The target is the ascorbate-specific PTS system EIIA component from the Terrabacteria group: MEEIIAEDGIQVGCTADSWEEAIRIAAQPLRARDSIEPSYVQRMIDAVNTLGPYIVMMPGLAMAHAAPGSDVLVSDLSLAKFDRPVDFGSDKGPVEIVMCLACKDREAHIARLSRIAEKLMDDSFLGRMLACTTTTGLYELING

The starting design is an antibody Fv: VH: EVTLKESGPALVKPTQTLTLTCTFSGFSSSSSVMNIGWIRQPPGKALEWLANIGRFDRKVYNPSLKNRLTISKDTSKNQVVLTMTNMDPVDTATYYCARVGILPMSVWGQGTMVTVSS VL: DIQMTQSPSSLSASVGDRVTITCLASEDIHKYLAWYQQKPGKAPKLLIYAASKLKSGVPSRFSGSGSGTDYTLTISSLQPEDFATYYCQQYFDYPLTFGGGTKVEIK

Folding the sequences together gives this model.
Amino acid sequence: MEEIIAEDGIQVGCTADSWEEAIRIAAQPLRARDSIEPSYVQRMIDAVNTLGPYIVMMPGLAMAHAAPGSDVLVSDLSLAKFDRPVDFGSDKGPVEIVMCLACKDREAHIARLSRIAEKLMDDSFLGRMLACTTTTGLYELING
Amino acid sequence: EVTLKESGPALVKPTQTLTLTCTFSGFSSSSSVMNIGWIRQPPGKALEWLANIGRFDRKVYNPSLKNRLTISKDTSKNQVVLTMTNMDPVDTATYYCARVGILPMSVWGQGTMVTVSS
Amino acid sequence: DIQMTQSPSSLSASVGDRVTITCLASEDIHKYLAWYQQKPGKAPKLLIYAASKLKSGVPSRFSGSGSGTDYTLTISSLQPEDFATYYCQQYFDYPLTFGGGTKVEIK
């Protein structure tokens, strides 16, 4: 069974003063693993500036992403948990969880995305993620 | 835990090529811990970044030294190798390798002093 | 290239003093800023990353702050083991660049 998110792709205790900073923080594991070029991070930010805060998928959670491109080297997924809510300006309110999704093509990560989507259909799952205070605990919850 | 150790010659003559090896342990060669950078420090002077090599063999060089540097990795030996051509006395420095990741240069080797003189 | 200007280049202080070191970037580095401590004959050690986050095991008397181009390292009450040279480093974009260093000496 493949991991949804690797442990070194998960951060807790994050703080950000803006939604742009929050995306940069959440994307850092993907940069560090060479899954993406720095330009992909800016493309995610640009997408929010162009399209609005569409990446806020539910109260408390955003999934930053941009269209596939040459600046995605490996399809990958990361997550940052913030100690204070981050305001993206969405009608769904601020978020404490920012995920970053990088796909080499439109069909990448279908299995992983299906698994995380199934977990998020459980109304209690986000609350359990917010209750985690350690990277290991969050890793086990997500990949369990 | 993760450890790094530099090895190579202590003395190099001008014009020769320097080869430095960074040996790492305490993690899998196939993981993100394969992101290794090289930094040097001339005696009594500031740190200068030289090059990084990433998980997917992505190589990035300091542009001021680009034509002199080559970085490579040998995952079977848990090693990263830096070569620097046409050495000059101004290249006398302590050379470090370091793990690069979410945390910049989070783990450093002890360093190896390289003196360039005739 | 993003240039990092660190000041002061040296300072003298007594045990218990509050010490402040500044680092200016030539352009916005979006808090991609690290601070390192280096003692003579030793490799640098990472103290702070992301401008303000303490690395695990670093004493709480160390703190970092700043945004945009202006960043500060503060030692709230200097201890004998804190006499060292301190470097800032940006990791926003390549080439990675360091400040010139600040040597903290016993007064």

The site spans target helix residues D8, R24, Q28, R31 to R33 and P38, and loops carrying D34, S35, E37, S70, L73 and V74. VH CDR-H2 faces the acidic and hydrophobic loop residues, while VL lies against R24 and R31. Binder residues are marked VH or VL, unmarked residues are the target's, and numbering is sequential along each chain.

Every structure, gain, loss and tie here is a computational estimate, not a measurement. Each mutant is built on and compared with the working design, the best so far.

VH G101, in CDR-H3, only grazes Q28 and A32. In which direction does VH G101N shift affinity? Sharply downward, by prediction. The mutant has no reliable bound pose. Perhaps the loop needs glycine's small size or backbone freedom here.

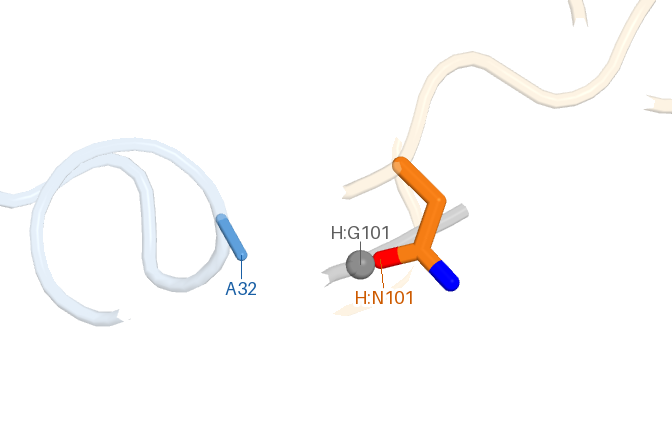
VH G101N near A32, with the old side chain in gray, the new one in orange and the target in blue. These views use one predicted model apiece and draw its polar contacts as dashes; a bond that most other predictions lack is treated as absent in the text.

VH S32 hydrogen-bonds to D8, and VL Y91 lightly touches Q28 and R31. Would ordering VH S32G with VL Y91E give you a better binder? No, a far worse one is predicted. No dependable pose emerges, so the loss of the serine hydroxyl cannot be separated from the swap of a ring for an acid.

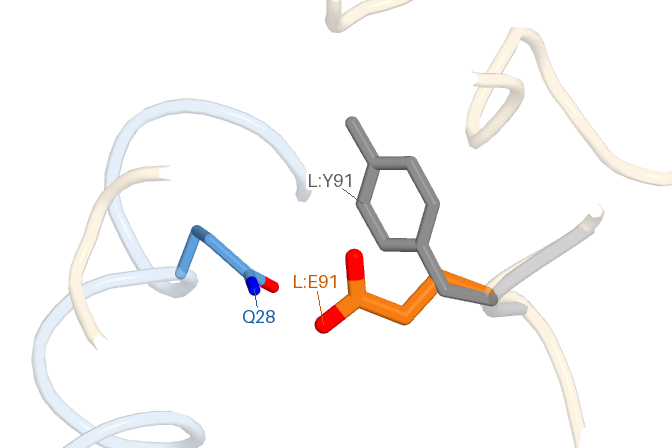
VL Y91E near Q28, overlaid on the working design's pose.

VH R58 forms a salt bridge with E37, while VL Y32 rests on R24 and hydrogen-bonds to its backbone. Would VH R58Y with VL Y32M count as affinity maturation? No, predicted affinity erodes severely. The mutant cannot be placed with confidence. Both edits remove a polar group that the interface uses, and either could be responsible.

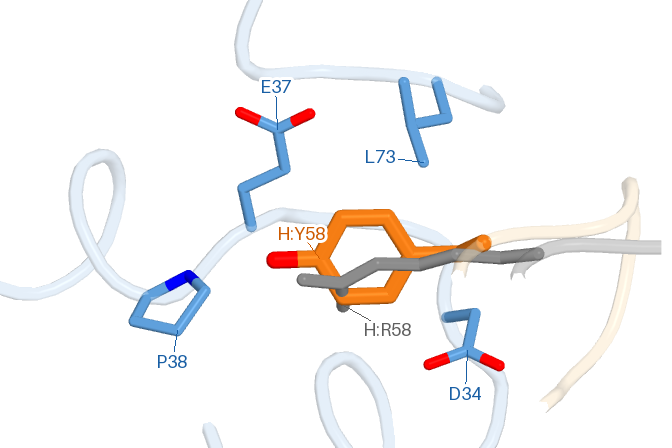
VH R58Y among D34, E37, P38 and L73.

VH G54, in CDR-H2, hardly reaches D34. Does VH G54R hurt binding? No, it is predicted to help greatly, and this mutant becomes the working design. The arginine lies against D34 and forms a salt bridge with it. This lone edit earns the credit, probably because a long, positive side chain can engage an acid that glycine leaves unpaired.

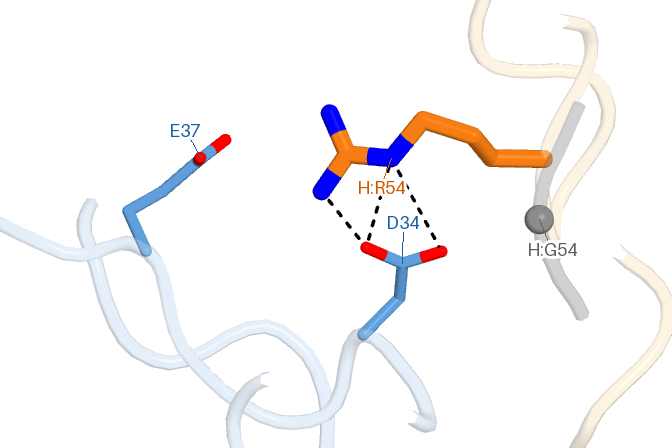
VH G54R beside D34 and E37.

VH R58 now contacts L73 as well as pairing with E37, and the backbone of VL Y91 hydrogen-bonds to R31. Should you expect VH R58E with VL Y91K to leave binding intact, or change it? Change it, much for the worse in the computed result. No trustworthy pose is found. Plausibly the glutamate repels E37, the lysine repels R31, or both.

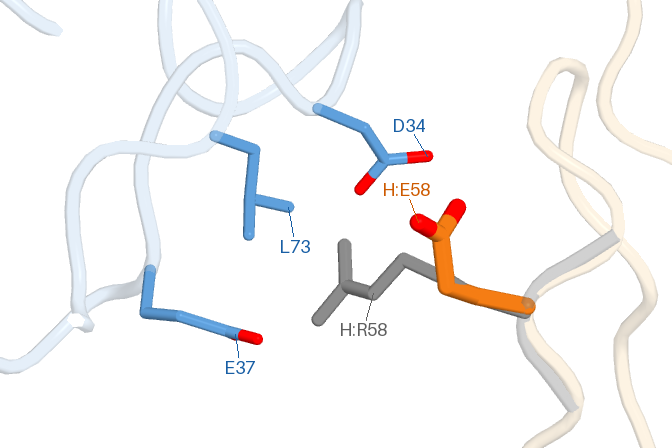
VH R58E near D34, E37 and L73, overlaid on the working design's pose.

VL Y91 still has its backbone hydrogen bond to R31. Which way does VL Y91F alone move affinity? Downward; modelled affinity drops. The phenylalanine settles against Q28 and the bond to R31 disappears, as does a close approach of like charges between VH R55 and R33. Since the lost bond comes from the backbone, removing the hydroxyl presumably acts indirectly, by shifting the loop.

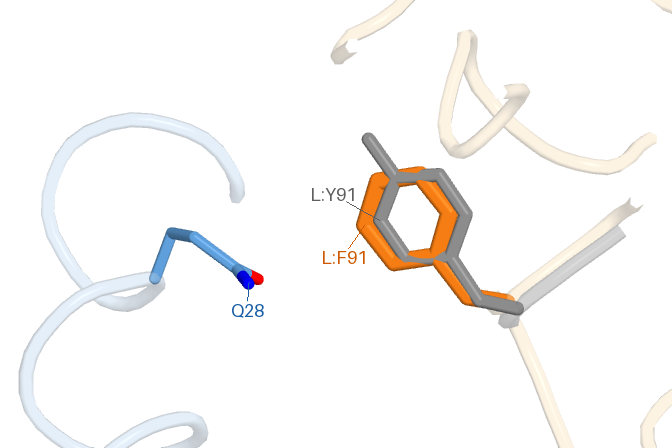
VL Y91F next to Q28.

VH F56 leans on L73 and V74, while VH V100, in CDR-H3, has no lasting target contact. Would VH F56A with VH V100K give you a better binder than you have now? Yes, a better one is predicted, and both edits are carried forward.

The alanine only brushes L73 and V74, and the lysine makes no steady contact. Elsewhere, VH R54 reaches L73, VH R55 reaches V74 and VH N35 gains a hydrogen bond to D34, while VL K31 loses its salt bridges to D17 and E21. Removing the ring may let CDR-H2 settle closer, but neither edit is tested alone.

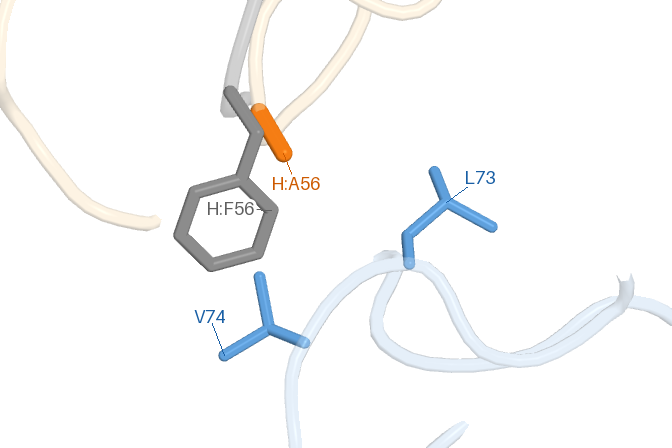
VH F56A near L73 and V74, with the two binders superimposed.

VH R58 pairs with E37, hydrogen-bonds to the S70 backbone and touches L73. VL F92 sits on P38, its backbone bonded to R31. Is VH R58V with VL F92L an affinity-maturing change? No, computed affinity falls steeply. Valine keeps only L73. Leucine contacts P38 and S39, with a backbone bond to S39 replacing the one to R31, and VL Y32 also loses R31. The missing polar contacts probably outweigh the additions.

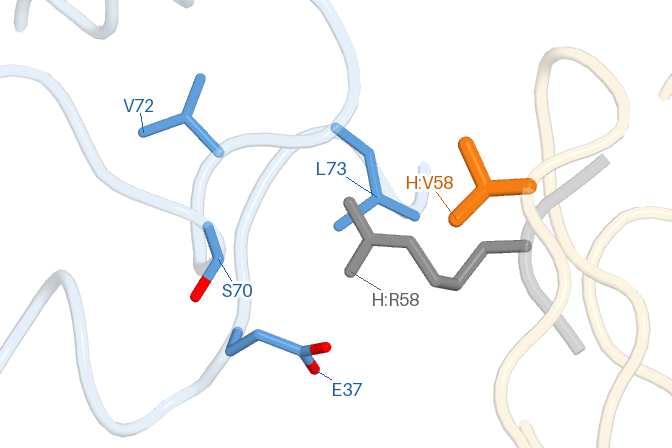
VH R58V with E37, S70, V72 and L73.

VH N35 hydrogen-bonds to D34, and VL H30, in CDR-L1, lies against R24. Does VH N35K with VL H30D hurt binding? No, predicted binding is essentially unchanged, and the working design stays. The lysine touches D34 without the hydrogen bond, and the aspartate scarcely meets R24. Neither forms a salt bridge, despite the complementary charges. New contacts from VH R58 to the V72 backbone and from VH I102 to R33 may offset the losses.

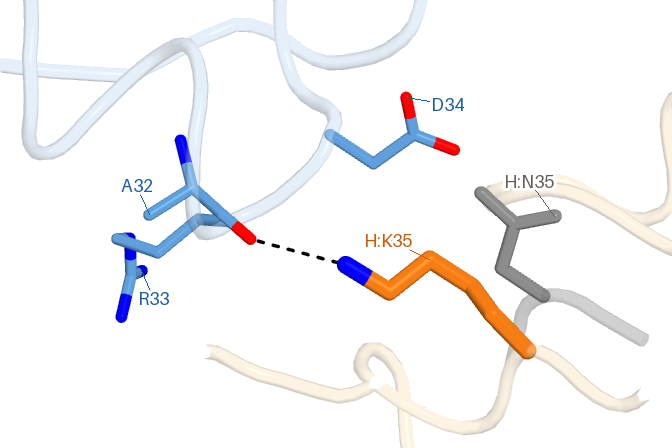
VH N35K beside A32, R33 and D34.

VH R55 hydrogen-bonds to S35 and the R33 backbone and presses against D34 and V74, though its charge sits close to that of R33. Should VH R55Y leave binding intact, or change it? Change it, with a large predicted loss. The mutant has no convincing pose. Arginine's reach and hydrogen bonds seem to be worth more than relief from the repulsion.

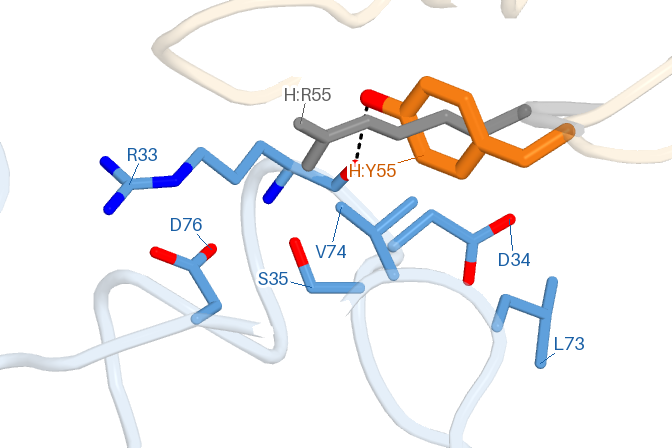
VH R55Y among R33, D34, S35, L73, V74 and D76.

VH I102, in CDR-H3, just skims A32, and VL H30 rests on R24. In which direction does VH I102M with VL H30Y shift affinity? Upward; predicted affinity rises, and both edits join the working design. Methionine fits against D8, A32 and R33, tyrosine keeps the R24 contact, and VH K100 gains a hydrogen bond to the A32 backbone. The longer, unbranched methionine may follow the helical surface better, although the tyrosine could also contribute.

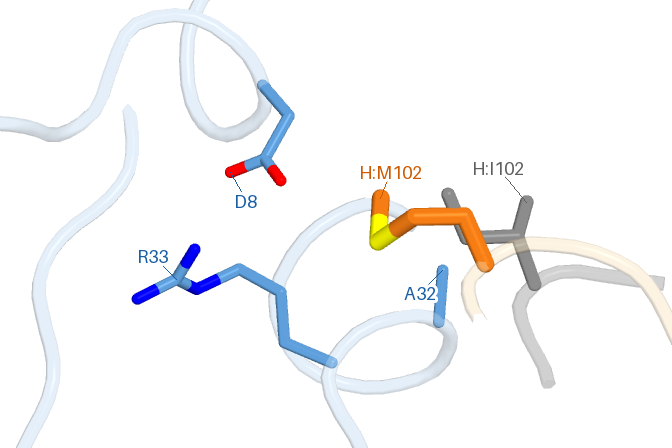
VH I102M with D8, A32 and R33.

VH N35 still bonds to D34, while VL F92 covers P38 and bonds to R31 through its backbone. Would ordering VH N35G with VL F92E get you a better binder? No, an equivalent one is predicted, so neither edit is kept. Glycine gives up D34. Glutamate retains the backbone bond and trades the P38 contact for a salt bridge with R31, so gains and losses may cancel.

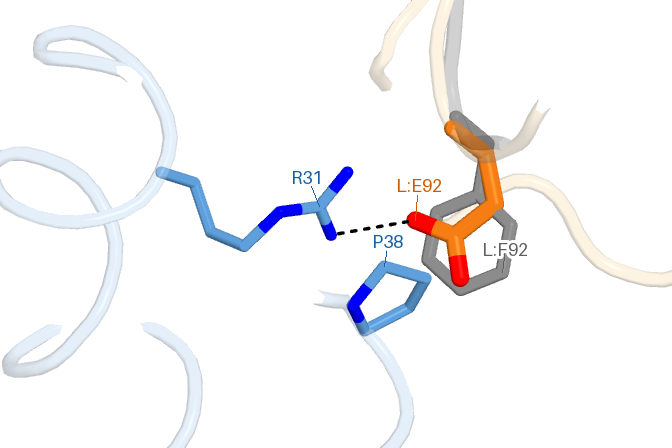
VL F92E near R31 and P38.

VH N35 holds D34, and VH R55 engages R33, D34, S35 and V74. Would VH N35K with VH R55F mature affinity? No, modelled affinity erodes badly. No reliable pose is available to inspect. Suspicion falls on VH R55F, because VH N35K is tolerated in another pairing, whereas a tyrosine replacing VH R55 is costly by itself.

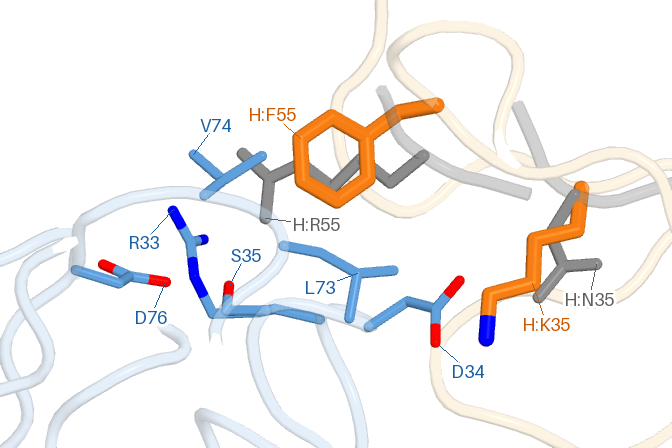
VH R55F and VH N35K overlaid on the working design's pose, with R33, D34, S35, L73, V74 and D76.

VH R58 now bonds to the S70 backbone and lies along L73, while VL F92 contacts R31 and P38. Does VH R58G with VL F92Y hurt binding? Yes, predicted binding suffers greatly, and the working design stands. Glycine makes no steady contact, whereas tyrosine preserves both of phenylalanine's. Losing the arginine is thus the likelier cause, and new contacts from VH K100 to D34 and from VH M102 to P29 do not make up for it.

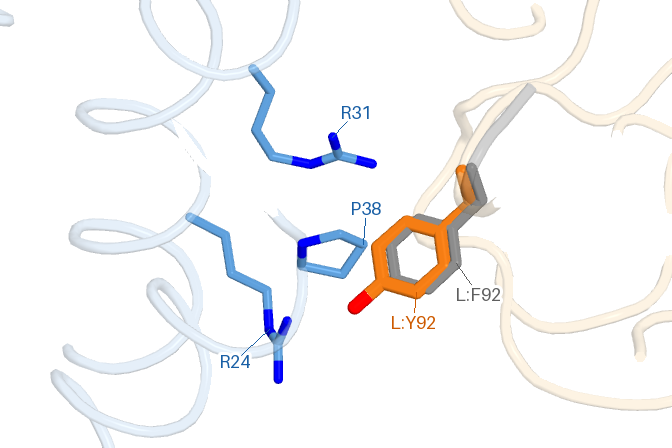
VL F92Y with R24, R31 and P38.

The best design overall carries VH G54R, VH F56A, VH V100K, VH I102M and VL H30Y. It has a confidently modelled interface and is predicted to bind far better than the start: VH: EVTLKESGPALVKPTQTLTLTCTFSGFSSSSSVMNIGWIRQPPGKALEWLANIRRADRKVYNPSLKNRLTISKDTSKNQVVLTMTNMDPVDTATYYCARKGMLPMSVWGQGTMVTVSS VL: DIQMTQSPSSLSASVGDRVTITCLASEDIYKYLAWYQQKPGKAPKLLIYAASKLKSGVPSRFSGSGSGTDYTLTISSLQPEDFATYYCQQYFDYPLTFGGGTKVEIK

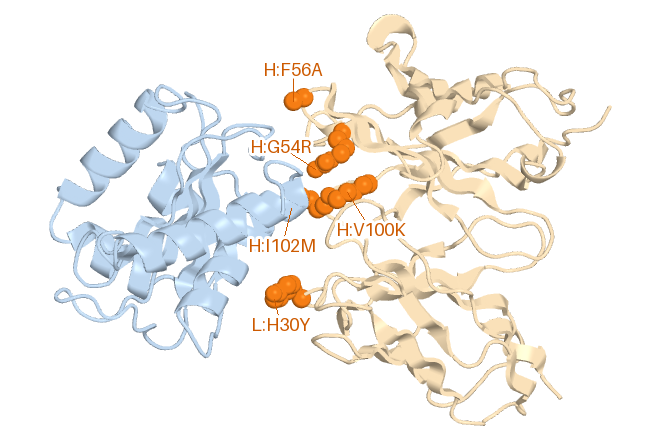
The whole final complex, with the target in pale blue, the binder in pale orange and side chains that differ from the start as orange spheres.

Against this target, the predictions favor arginines in CDR-H2 that combine polar bonds with packing on L73 and V74. VH R54 pairs with D34 and E37, VH R55 bonds to S35 and the R33 backbone, and VH R58 bonds to the S70 backbone. With evidence only from paired edits, they also favor small VH A56 with positive VH K100, and flexible VH M102 against the helices with aromatic VL Y30 on R24.

The modelled interface also uses VH N35 at D34, VL Y32 on R31 and VL F92 at R31 and P38, although VH N35 and VL F92 tolerate some paired changes. The predictions favor keeping VH G101 and VL Y91. They argue against aromatic rings in place of VH R55, and against replacing VH R58, since every double mutant lacking it fares far worse.